# Edits to an antibody Fv directed at a bacterial DUF2283 domain-containing protein

Sequence of the target, a bacterial DUF2283 domain-containing protein: MIKFSYDQQTDIFDIKFSDEKIIESEFIEETGLVVDYDENNKIVGIEILSFSKKTAENPELKTLAS

Starting heavy and light variable domains, each numbered sequentially: VH: DVQLVESGGGLVQPGGSLRLSCTVSGISLSRRSITWVRQAPGKGLEYIGYISRSGSTYYADSVKGRFTISKDTSKNTVYLQMNSLRAEDTAVYYCARIVGDIRALALWGQGTLVTVSS VL: DIQMTQSPSTLSASVGDRVTITCQSSQNVYGNYGLSWYQQKPGKAPKLLIYWASSLESGVPSRFSGSGSGTEFTLTISSLQPDDFATYYCAGISVFFTVTFGQGTKLEIK

In silico complex, binder last:
Amino acid sequence: MIKFSYDQQTDIFDIKFSDEKIIESEFIEETGLVVDYDENNKIVGIEILSFSKKTAENPELKTLAS
Amino acid sequence: DVQLVESGGGLVQPGGSLRLSCTVSGISLSRRSITWVRQAPGKGLEYIGYISRSGSTYYADSVKGRFTISKDTSKNTVYLQMNSLRAEDTAVYYCARIVGDIRALALWGQGTLVTVSS
Amino acid sequence: DIQMTQSPSTLSASVGDRVTITCQSSQNVYGNYGLSWYQQKPGKAPKLLIYWASSLESGVPSRFSGSGSGTEFTLTISSLQPDDFATYYCAGISVFFTVTFGQGTKLEIK
Repeated sequence: MIKFSYDQQTDIFDIKFSDEKIIESEFIEETGLVVDYDENNKIVGIEILSFSKKTAENPELKTLAS
Repeated sequence: DVQLVESGGGLVQPGGSLRLSCTVSGISLSRRSITWVRQAPGKGLEYIGYISRSGSTYYADSVKGRFTISKDTSKNTVYLQMNSLRAEDTAVYYCARIVGDIRALALWGQGTLVTVSS
Repeated sequence: DIQMTQSPSTLSASVGDRVTITCQSSQNVYGNYGLSWYQQKPGKAPKLLIYWASSLESGVPSRFSGSGSGTEFTLTISSLQPDDFATYYCAGISVFFTVTFGQGTKLEIK
């Protein structure tokens, strides 16, 4: 089940594809995202940094944070 | 139970080279990141380098061009190759791990002392 | 290029005192997410106390707490114990997972 969450303190929008424990994360310069991986190196989530700046540029994104 | 153990420290002359090892137990280093931090005697902590999950390396300006981080997954070991050593490189060298979603150095080795002196 | 500034550099206090150490970053550090606090005793590796600016690491006594946001952060010890005399560091972690430490605060017995 895909879960969305927004942390207003950090301004990070998190998309979680699975409940598996994150054991590595990496900033992927080509996409500008942080990608989260489980112990089997499968992608379990992504993190969108500075989300409020991105919603200022594209207001439709605010519905994902609420 | 994850453990990090540094080794390879010792006395070396200015301009010399030394290779440190960070041997890891409890997890595989395949697609795992390791950070190097040093501390000169009586001084604060200084980040010196990082090897990412994908094998990308990053270095502090103070060591860039002189230090190289590499990984040998068959030995579950990360190396810090230090060249063109200077007196200011004298420090205890730690390897440490940024653990997943914590975004903090949760796991530390005990450190290995490097002394650069004539 | 993130810089971390701790104050004070040295703090003298008595057992039972409430002490506060501050850390200021030159820019946001992964939001609050990249801000952490460490304790170090002589001859030992640093020990993680606080991550995400305010979350207590497992096994750390509850008298330790972290707060702050943006570029200003604090570590508080609510009632100082003898085991708490040590050097404390804040650290900021960049989006590239590179680390910048504050200069450290030595907490000494008065």

All structures and effects on binding described here are estimates from a structure prediction model, and none has been measured.

## Heavy S33R

The heavy S33R mutant's affinity for the target is estimated to be lower than that of the working design, initially the starting sequence. In CDR-H1, S33 hydrogen-bonds to target E24 through both backbone and side chain. Arginine keeps the backbone bond, forms a salt bridge with E24 and reaches the backbone of target S25, while heavy R32 loses its bond to target N41. The charge suits E24, so the cost may lie in fitting a long side chain where serine sits.

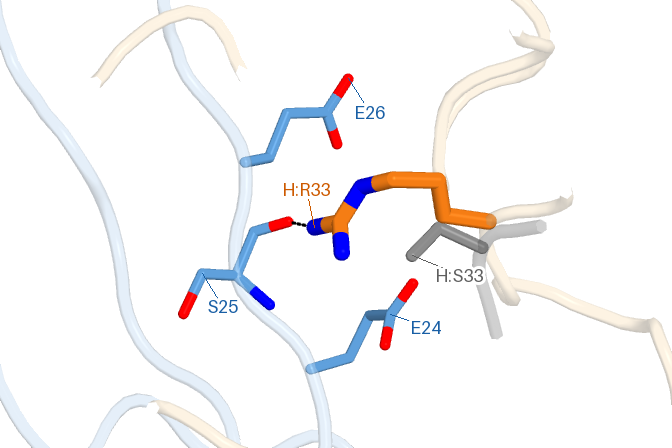
Heavy S33R beside target E24, S25 and E26, with the old side chain in gray, the new one in orange and target residues in blue. In every panel, a dashed line is a polar contact in that particular model; the text counts only contacts that most of the models share.

## Heavy R53T and S54K

When heavy R53T and S54K are introduced together, predicted binding declines sharply. In the working design, these CDR-H2 residues meet an acidic strand: R53 lies against target E24 and Y37, and S54 hydrogen-bonds to target E26. The mutant cannot be placed reliably on the target, so its contacts cannot be interpreted, and neither edit can be blamed alone.

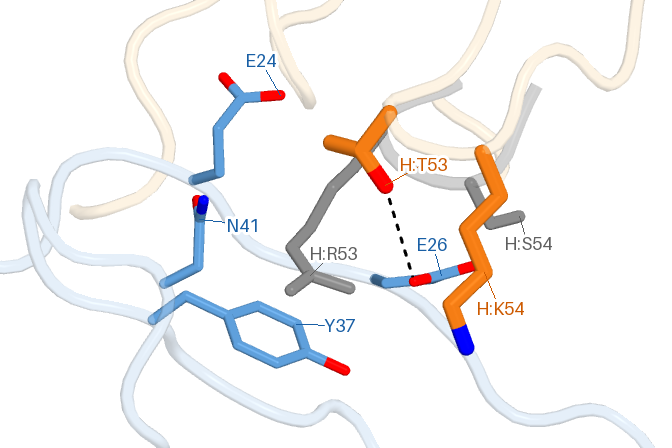
Heavy R53T and S54K with target E24, E26, Y37 and N41.

## Heavy G100I

The model estimates that heavy G100I leaves binding essentially unchanged. Glycine in CDR-H3 only grazes the target, whereas isoleucine rests against target I22, I23 and E24. However, heavy D101 shifts from target I22 to K21, and heavy R32 loses its hydrogen bonds to target E39 and N41. These losses may offset the added nonpolar contact, and glycine is retained.

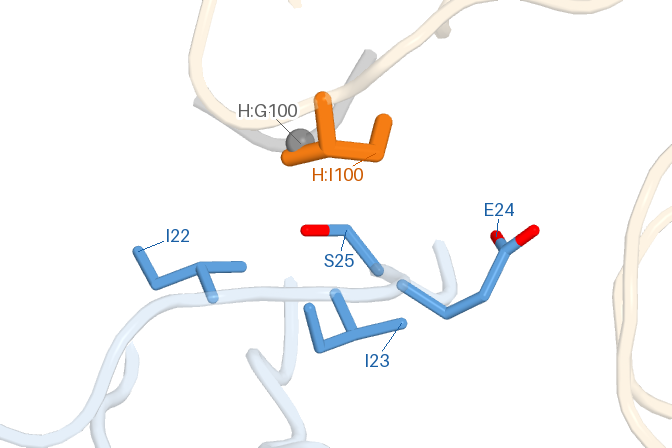
Heavy G100I beside target I22, I23, E24 and S25.

## Heavy Y50W

Evaluated computationally, heavy Y50W appears to weaken binding. Y50 in CDR-H2 has only marginal contact with target S25, and tryptophan makes no stable contact. Heavy R53 and light F96 actually gain interactions, so the contacts do not explain the decline.

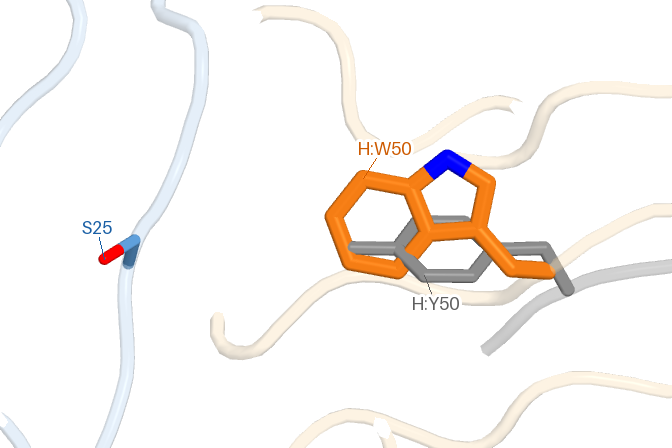
Heavy Y50W near target S25.

## Heavy S52R

The affinity of the heavy S52R mutant is estimated to be close to that of the working design. The CDR-H2 serine hydrogen-bonds to target E26, whereas arginine lies against that glutamate without forming a salt bridge. An opposite charge nearby apparently offers little unless the geometry allows pairing, and serine stays.

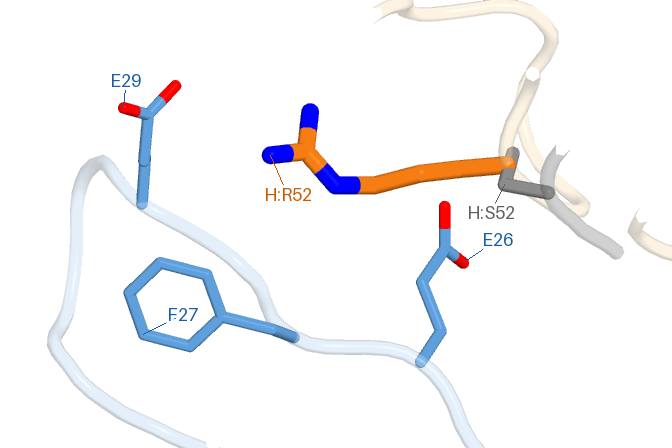
Heavy S52R beside target E26, F27 and E29.

## Heavy R31Q and Y50H

With heavy R31Q and Y50H, predicted binding improves. In CDR-H1, glutamine preserves the contact of R31 with target N41 and adds a hydrogen bond, as befits neighbouring amides. H50 has no stable target contact, while light F97 gains contact with target F27 and V34. The amide pairing is a plausible contributor, although the edits are not tested separately. Both enter the working design.

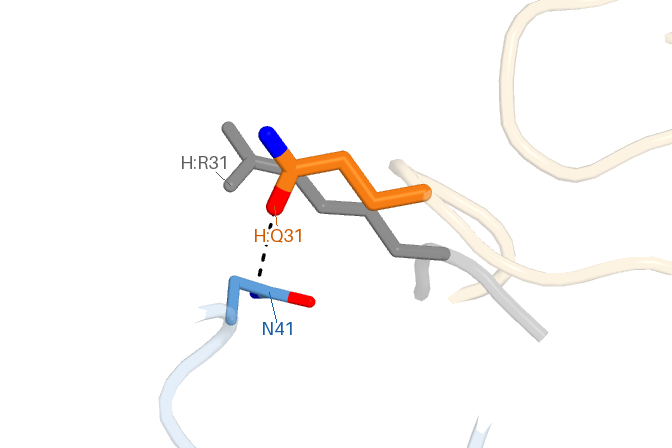
Heavy R31Q beside target N41.

## Heavy R53L and light F96W

The model estimates that heavy R53L with light F96W diminishes binding. In the working design, R53 now forms a salt bridge with target E26 and a hydrogen bond to target Y37. Leucine touches both but can make neither bond, and heavy S54 also loses its backbone bond to E26. In CDR-L3, tryptophan meets target F27 as phenylalanine does. The lost polar interactions are a likely cause, though the larger ring may contribute.

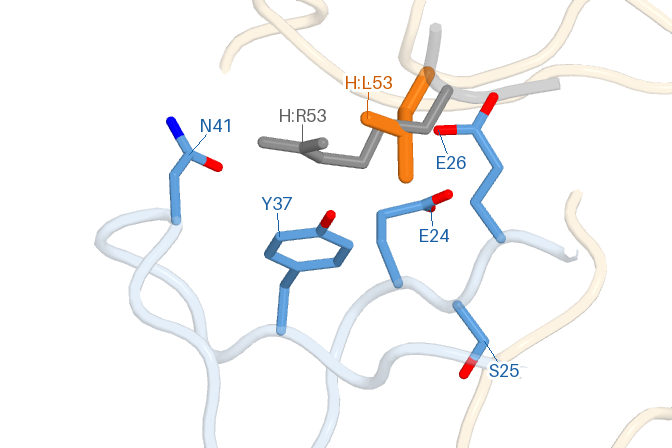
Heavy R53L with target E24, S25, E26, Y37 and N41.

## Heavy R97K and light V95E

Assessed by computation, heavy R97K with light V95E appears to strengthen binding. Lysine in CDR-H3 keeps the salt bridge to target E24 but gives up a bond to the backbone of target I23. Glutamate in CDR-L3 retains valine's contact with target L49, adds target F27 and forms a salt bridge with K54 on a target helix. Heavy R103 also gains bonds to target S25 and D36. Better charge pairing may underlie the gain, and both edits are carried forward.

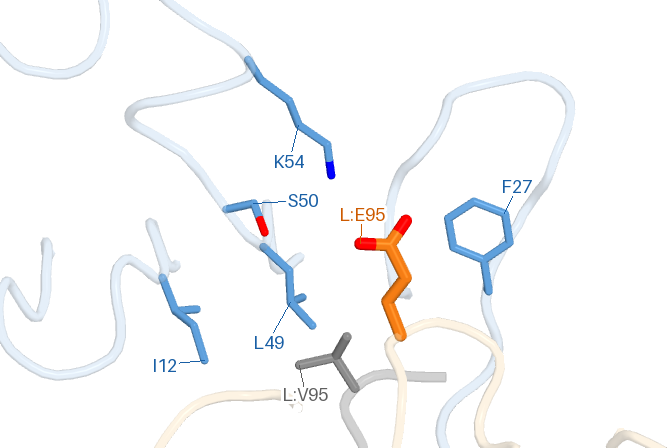
Light V95E among target I12, F27, L49, S50 and K54.

## Heavy R32I and light F96Y

The mutant combining heavy R32I and light F96Y has a lower estimated affinity than the working design. R32 in CDR-H1 lies along target I23 and E24, whereas the shorter isoleucine scarcely reaches E24. Tyrosine preserves the contact with target F27, but neighbouring light E95 loses its salt bridge to target K54. Either loss could account for the decline.

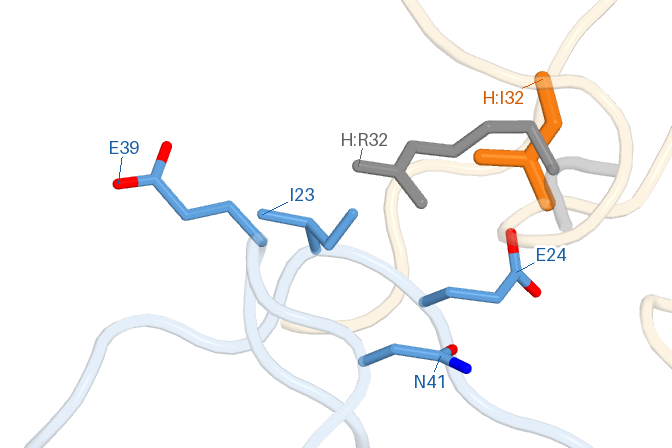
Heavy R32I near target I23, E24, E39 and N41.

## Heavy S52Y and light Y33V

When heavy S52Y and light Y33V are introduced, predicted binding declines. Heavy Y52 lies against target E26 and F27 but lacks serine's hydrogen bond, and heavy R53 loses its salt bridge to E26. In CDR-L1, valine fails to maintain the contact of Y33 with target I12. Since S52R gives up the same hydrogen bond at no evident cost, the lost salt bridge or light-chain contact is the likelier explanation.

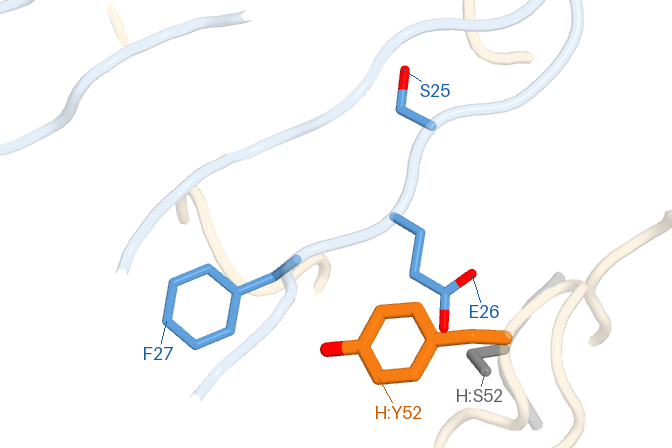
Heavy S52Y beside target S25, E26 and F27.

## Heavy Y58F

The model estimates that heavy Y58F makes little difference to binding. This CDR-H2 tyrosine only brushes target F27, and phenylalanine makes no lasting contact, although heavy G100 gains a backbone hydrogen bond with target I23. The hydroxyl seems dispensable at this peripheral position, and the working design is unchanged.

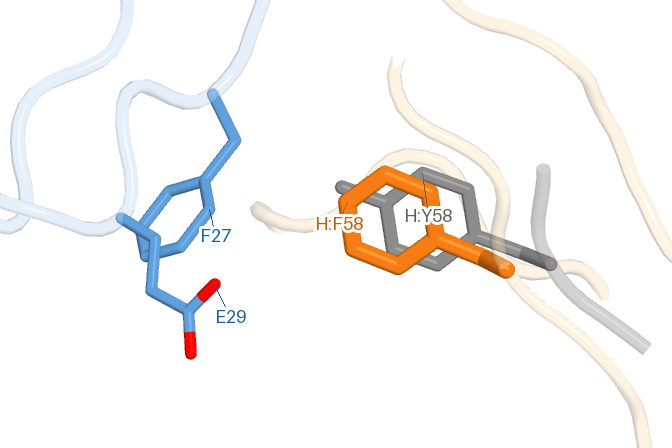
Heavy Y58F near target F27 and E29.

## Light F96S

Evaluated computationally, light F96S appears to improve binding. Serine still touches target F27, so that contact needs no aromatic ring. Elsewhere, light Y30 reaches target V34, light N32 bonds to the backbone of target Q9, and the heavy R53 backbone bonds to target E26, while heavy S52 and light F97 lose some contact with E26. A smaller residue may let the surrounding loops settle more favorably, consistent with the declines in the paired mutants carrying tryptophan or tyrosine here. Serine joins the working design.

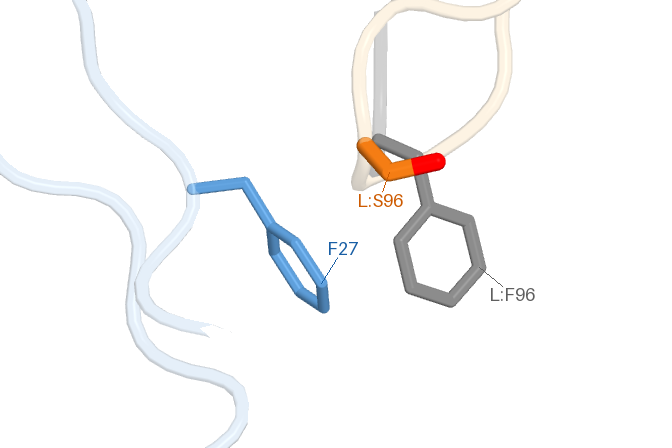
Light F96S beside target F27.

## Heavy R103E

The heavy R103E mutant's affinity is estimated to be lower than that of the working design. From CDR-H3, R103 forms salt bridges with target D36 and E47 and a hydrogen bond to target S25. Glutamate keeps no stable contact and is probably repelled by these carboxylates. Because the edit stands alone, it gives direct support for a positive charge here.

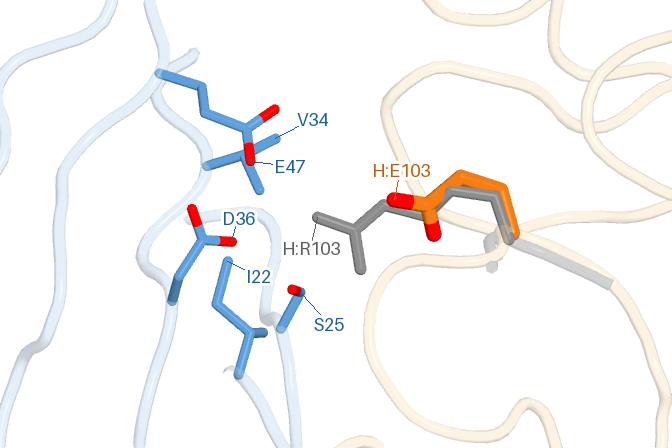
Heavy R103E with target I22, S25, V34, D36 and E47.

## Heavy S54V and light G31Y

With heavy S54V and light G31Y, predicted binding falls steeply. Valine keeps the backbone bond to target E26 but lacks the hydroxyl for serine's side-chain bond, and heavy R53 loses its hydrogen bond to target Y37. In CDR-L1, tyrosine presses against target I12 and E47, where glycine makes only slight contact. A weakened network around E26, crowding by the new ring, or both may be responsible.

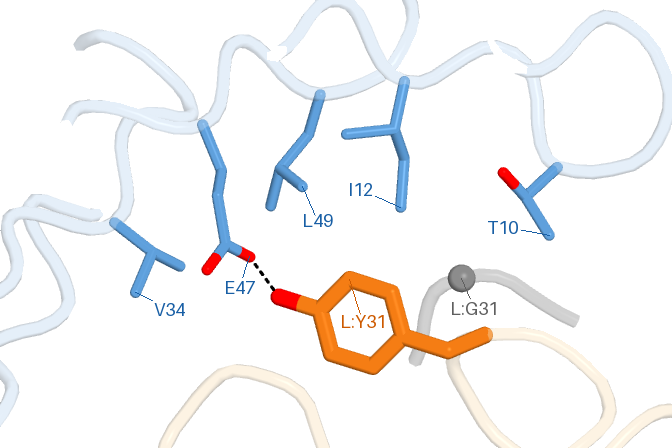
Light G31Y among target T10, I12, V34, E47 and L49.

## Heavy S56L

The model estimates that heavy S56L does not appreciably change binding. Serine and leucine alike only skim target E26, and no other contact changes. This CDR-H2 position seems too peripheral for a nonpolar side chain to help, and serine is kept.

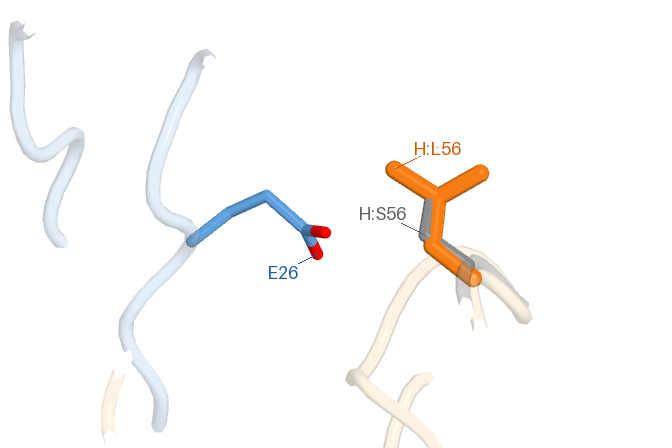
Heavy S56L near target E26.

## Heavy R53K and K97N

Assessed by computation, heavy R53K with K97N appears to weaken binding greatly. K53 still lies against target E24 and Y37 and bonds to target N41, but it loses arginine's interactions with target E26 and the hydrogen bond to Y37. The shorter, neutral N97 gives up the salt bridge to E24. Both glutamates thus lose a charged partner, which probably explains the size of the decline. In this mutant, lysine does not reproduce the bonding of arginine's guanidinium group.

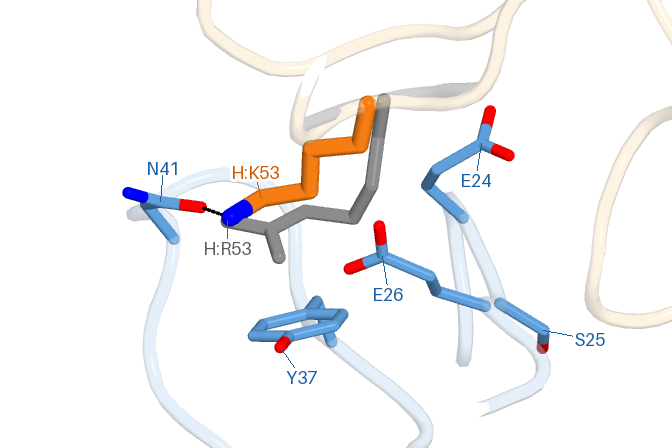
Heavy R53K with target E24, S25, E26, Y37 and N41.

## Heavy K97R and light E95P

The affinity of the mutant with heavy K97R and light E95P is estimated to be far below that of the working design. Arginine keeps the salt bridge to target E24 and recovers its bond to the backbone of target I23. Proline touches target F27, as glutamate does, and also target L49. However, light Y30 loses contact with target V34, and light N32 and Y33 lose contacts with target Q9. Proline may distort CDR-L3 and displace the adjacent CDR-L1, although the reversion to arginine could also contribute.

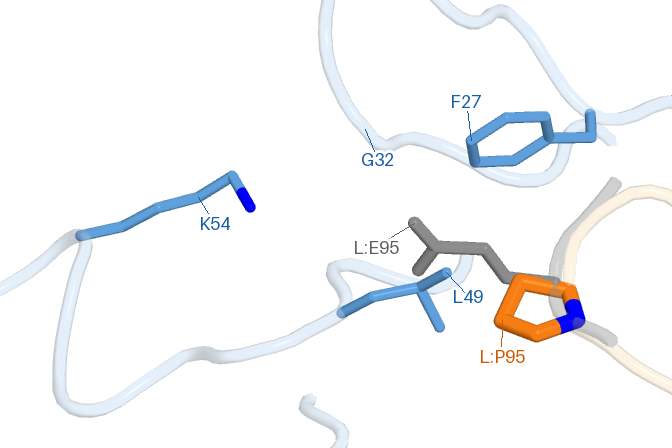
Light E95P with target F27, G32, L49 and K54.

## Heavy S56N and G100M

When heavy S56N and G100M are introduced, predicted binding holds steady. Asparagine, like serine, scarcely meets target E26. Methionine lies along target I23, E24 and S25, but heavy D101 again moves from target I22 to K21, and light F97 loses target F27. As with isoleucine, bulk at heavy position 100 seems to trade some contacts for others. Neither edit is adopted.

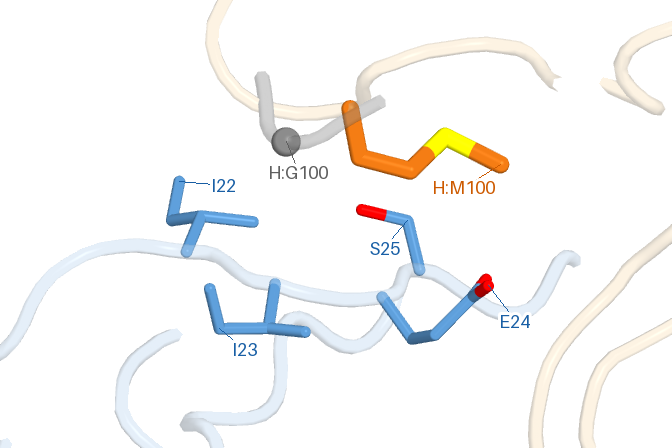
Heavy G100M beside target I22, I23, E24 and S25.

## The final design and what the target wants

The best design carries heavy R31Q, Y50H and R97K with light V95E and F96S. It is predicted to bind far better than the starting design, and its interface is modelled with confidence.

Final sequences: VH: DVQLVESGGGLVQPGGSLRLSCTVSGISLSQRSITWVRQAPGKGLEYIGHISRSGSTYYADSVKGRFTISKDTSKNTVYLQMNSLRAEDTAVYYCAKIVGDIRALALWGQGTLVTVSS VL: DIQMTQSPSTLSASVGDRVTITCQSSQNVYGNYGLSWYQQKPGKAPKLLIYWASSLESGVPSRFSGSGSGTEFTLTISSLQPDDFATYYCAGISESFTVTFGQGTKLEIK

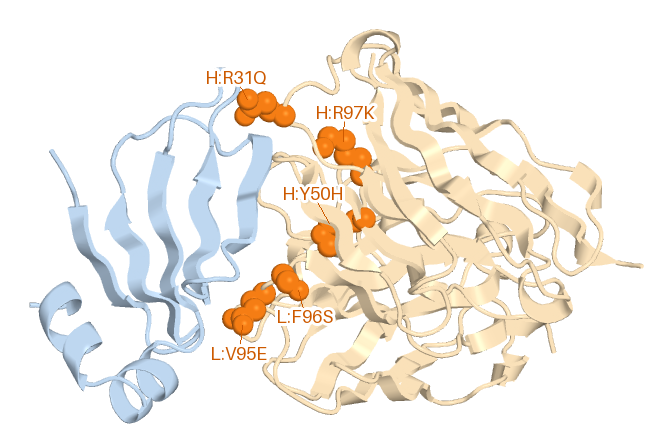
The final complex, with the target in pale blue, the binder in pale orange and side chains that differ from the start as orange spheres.

The predictions chiefly favor positive charges and hydrogen-bond donors facing the target's acidic strands. Target E24 takes heavy K97 and S33, target E26 takes heavy R53 flanked by S52 and S54, and target D36 and E47 take heavy R103. Heavy R32 lies along E24, and heavy Q31 offers an amide beside target N41. The evidence is most direct for heavy S33 and R103, since heavy positions 31, 32, 53, 54 and 97 change only in paired edits.

On the light chain, the predictions favor a small residue at position 96, between E95 and F97. All three meet target F27, while light Y30 covers target V34 and L49, and light N32 and Y33 bond to target Q9. The salt bridge from light E95 to target K54 is absent from the final model and should not be relied upon.

The predictions argue against an acidic residue at heavy 103, arginine at heavy 33 and tryptophan at heavy 50. With less certainty, they disfavor replacing heavy R32, R53 or S54, removing the charge at heavy 97, and placing proline at light 95 or large rings at light 31 and 96. The edits tried at heavy 56, 58 and 100 are tolerated but bring no predicted gain, so added contact alone is a poor guide to improvement against this target.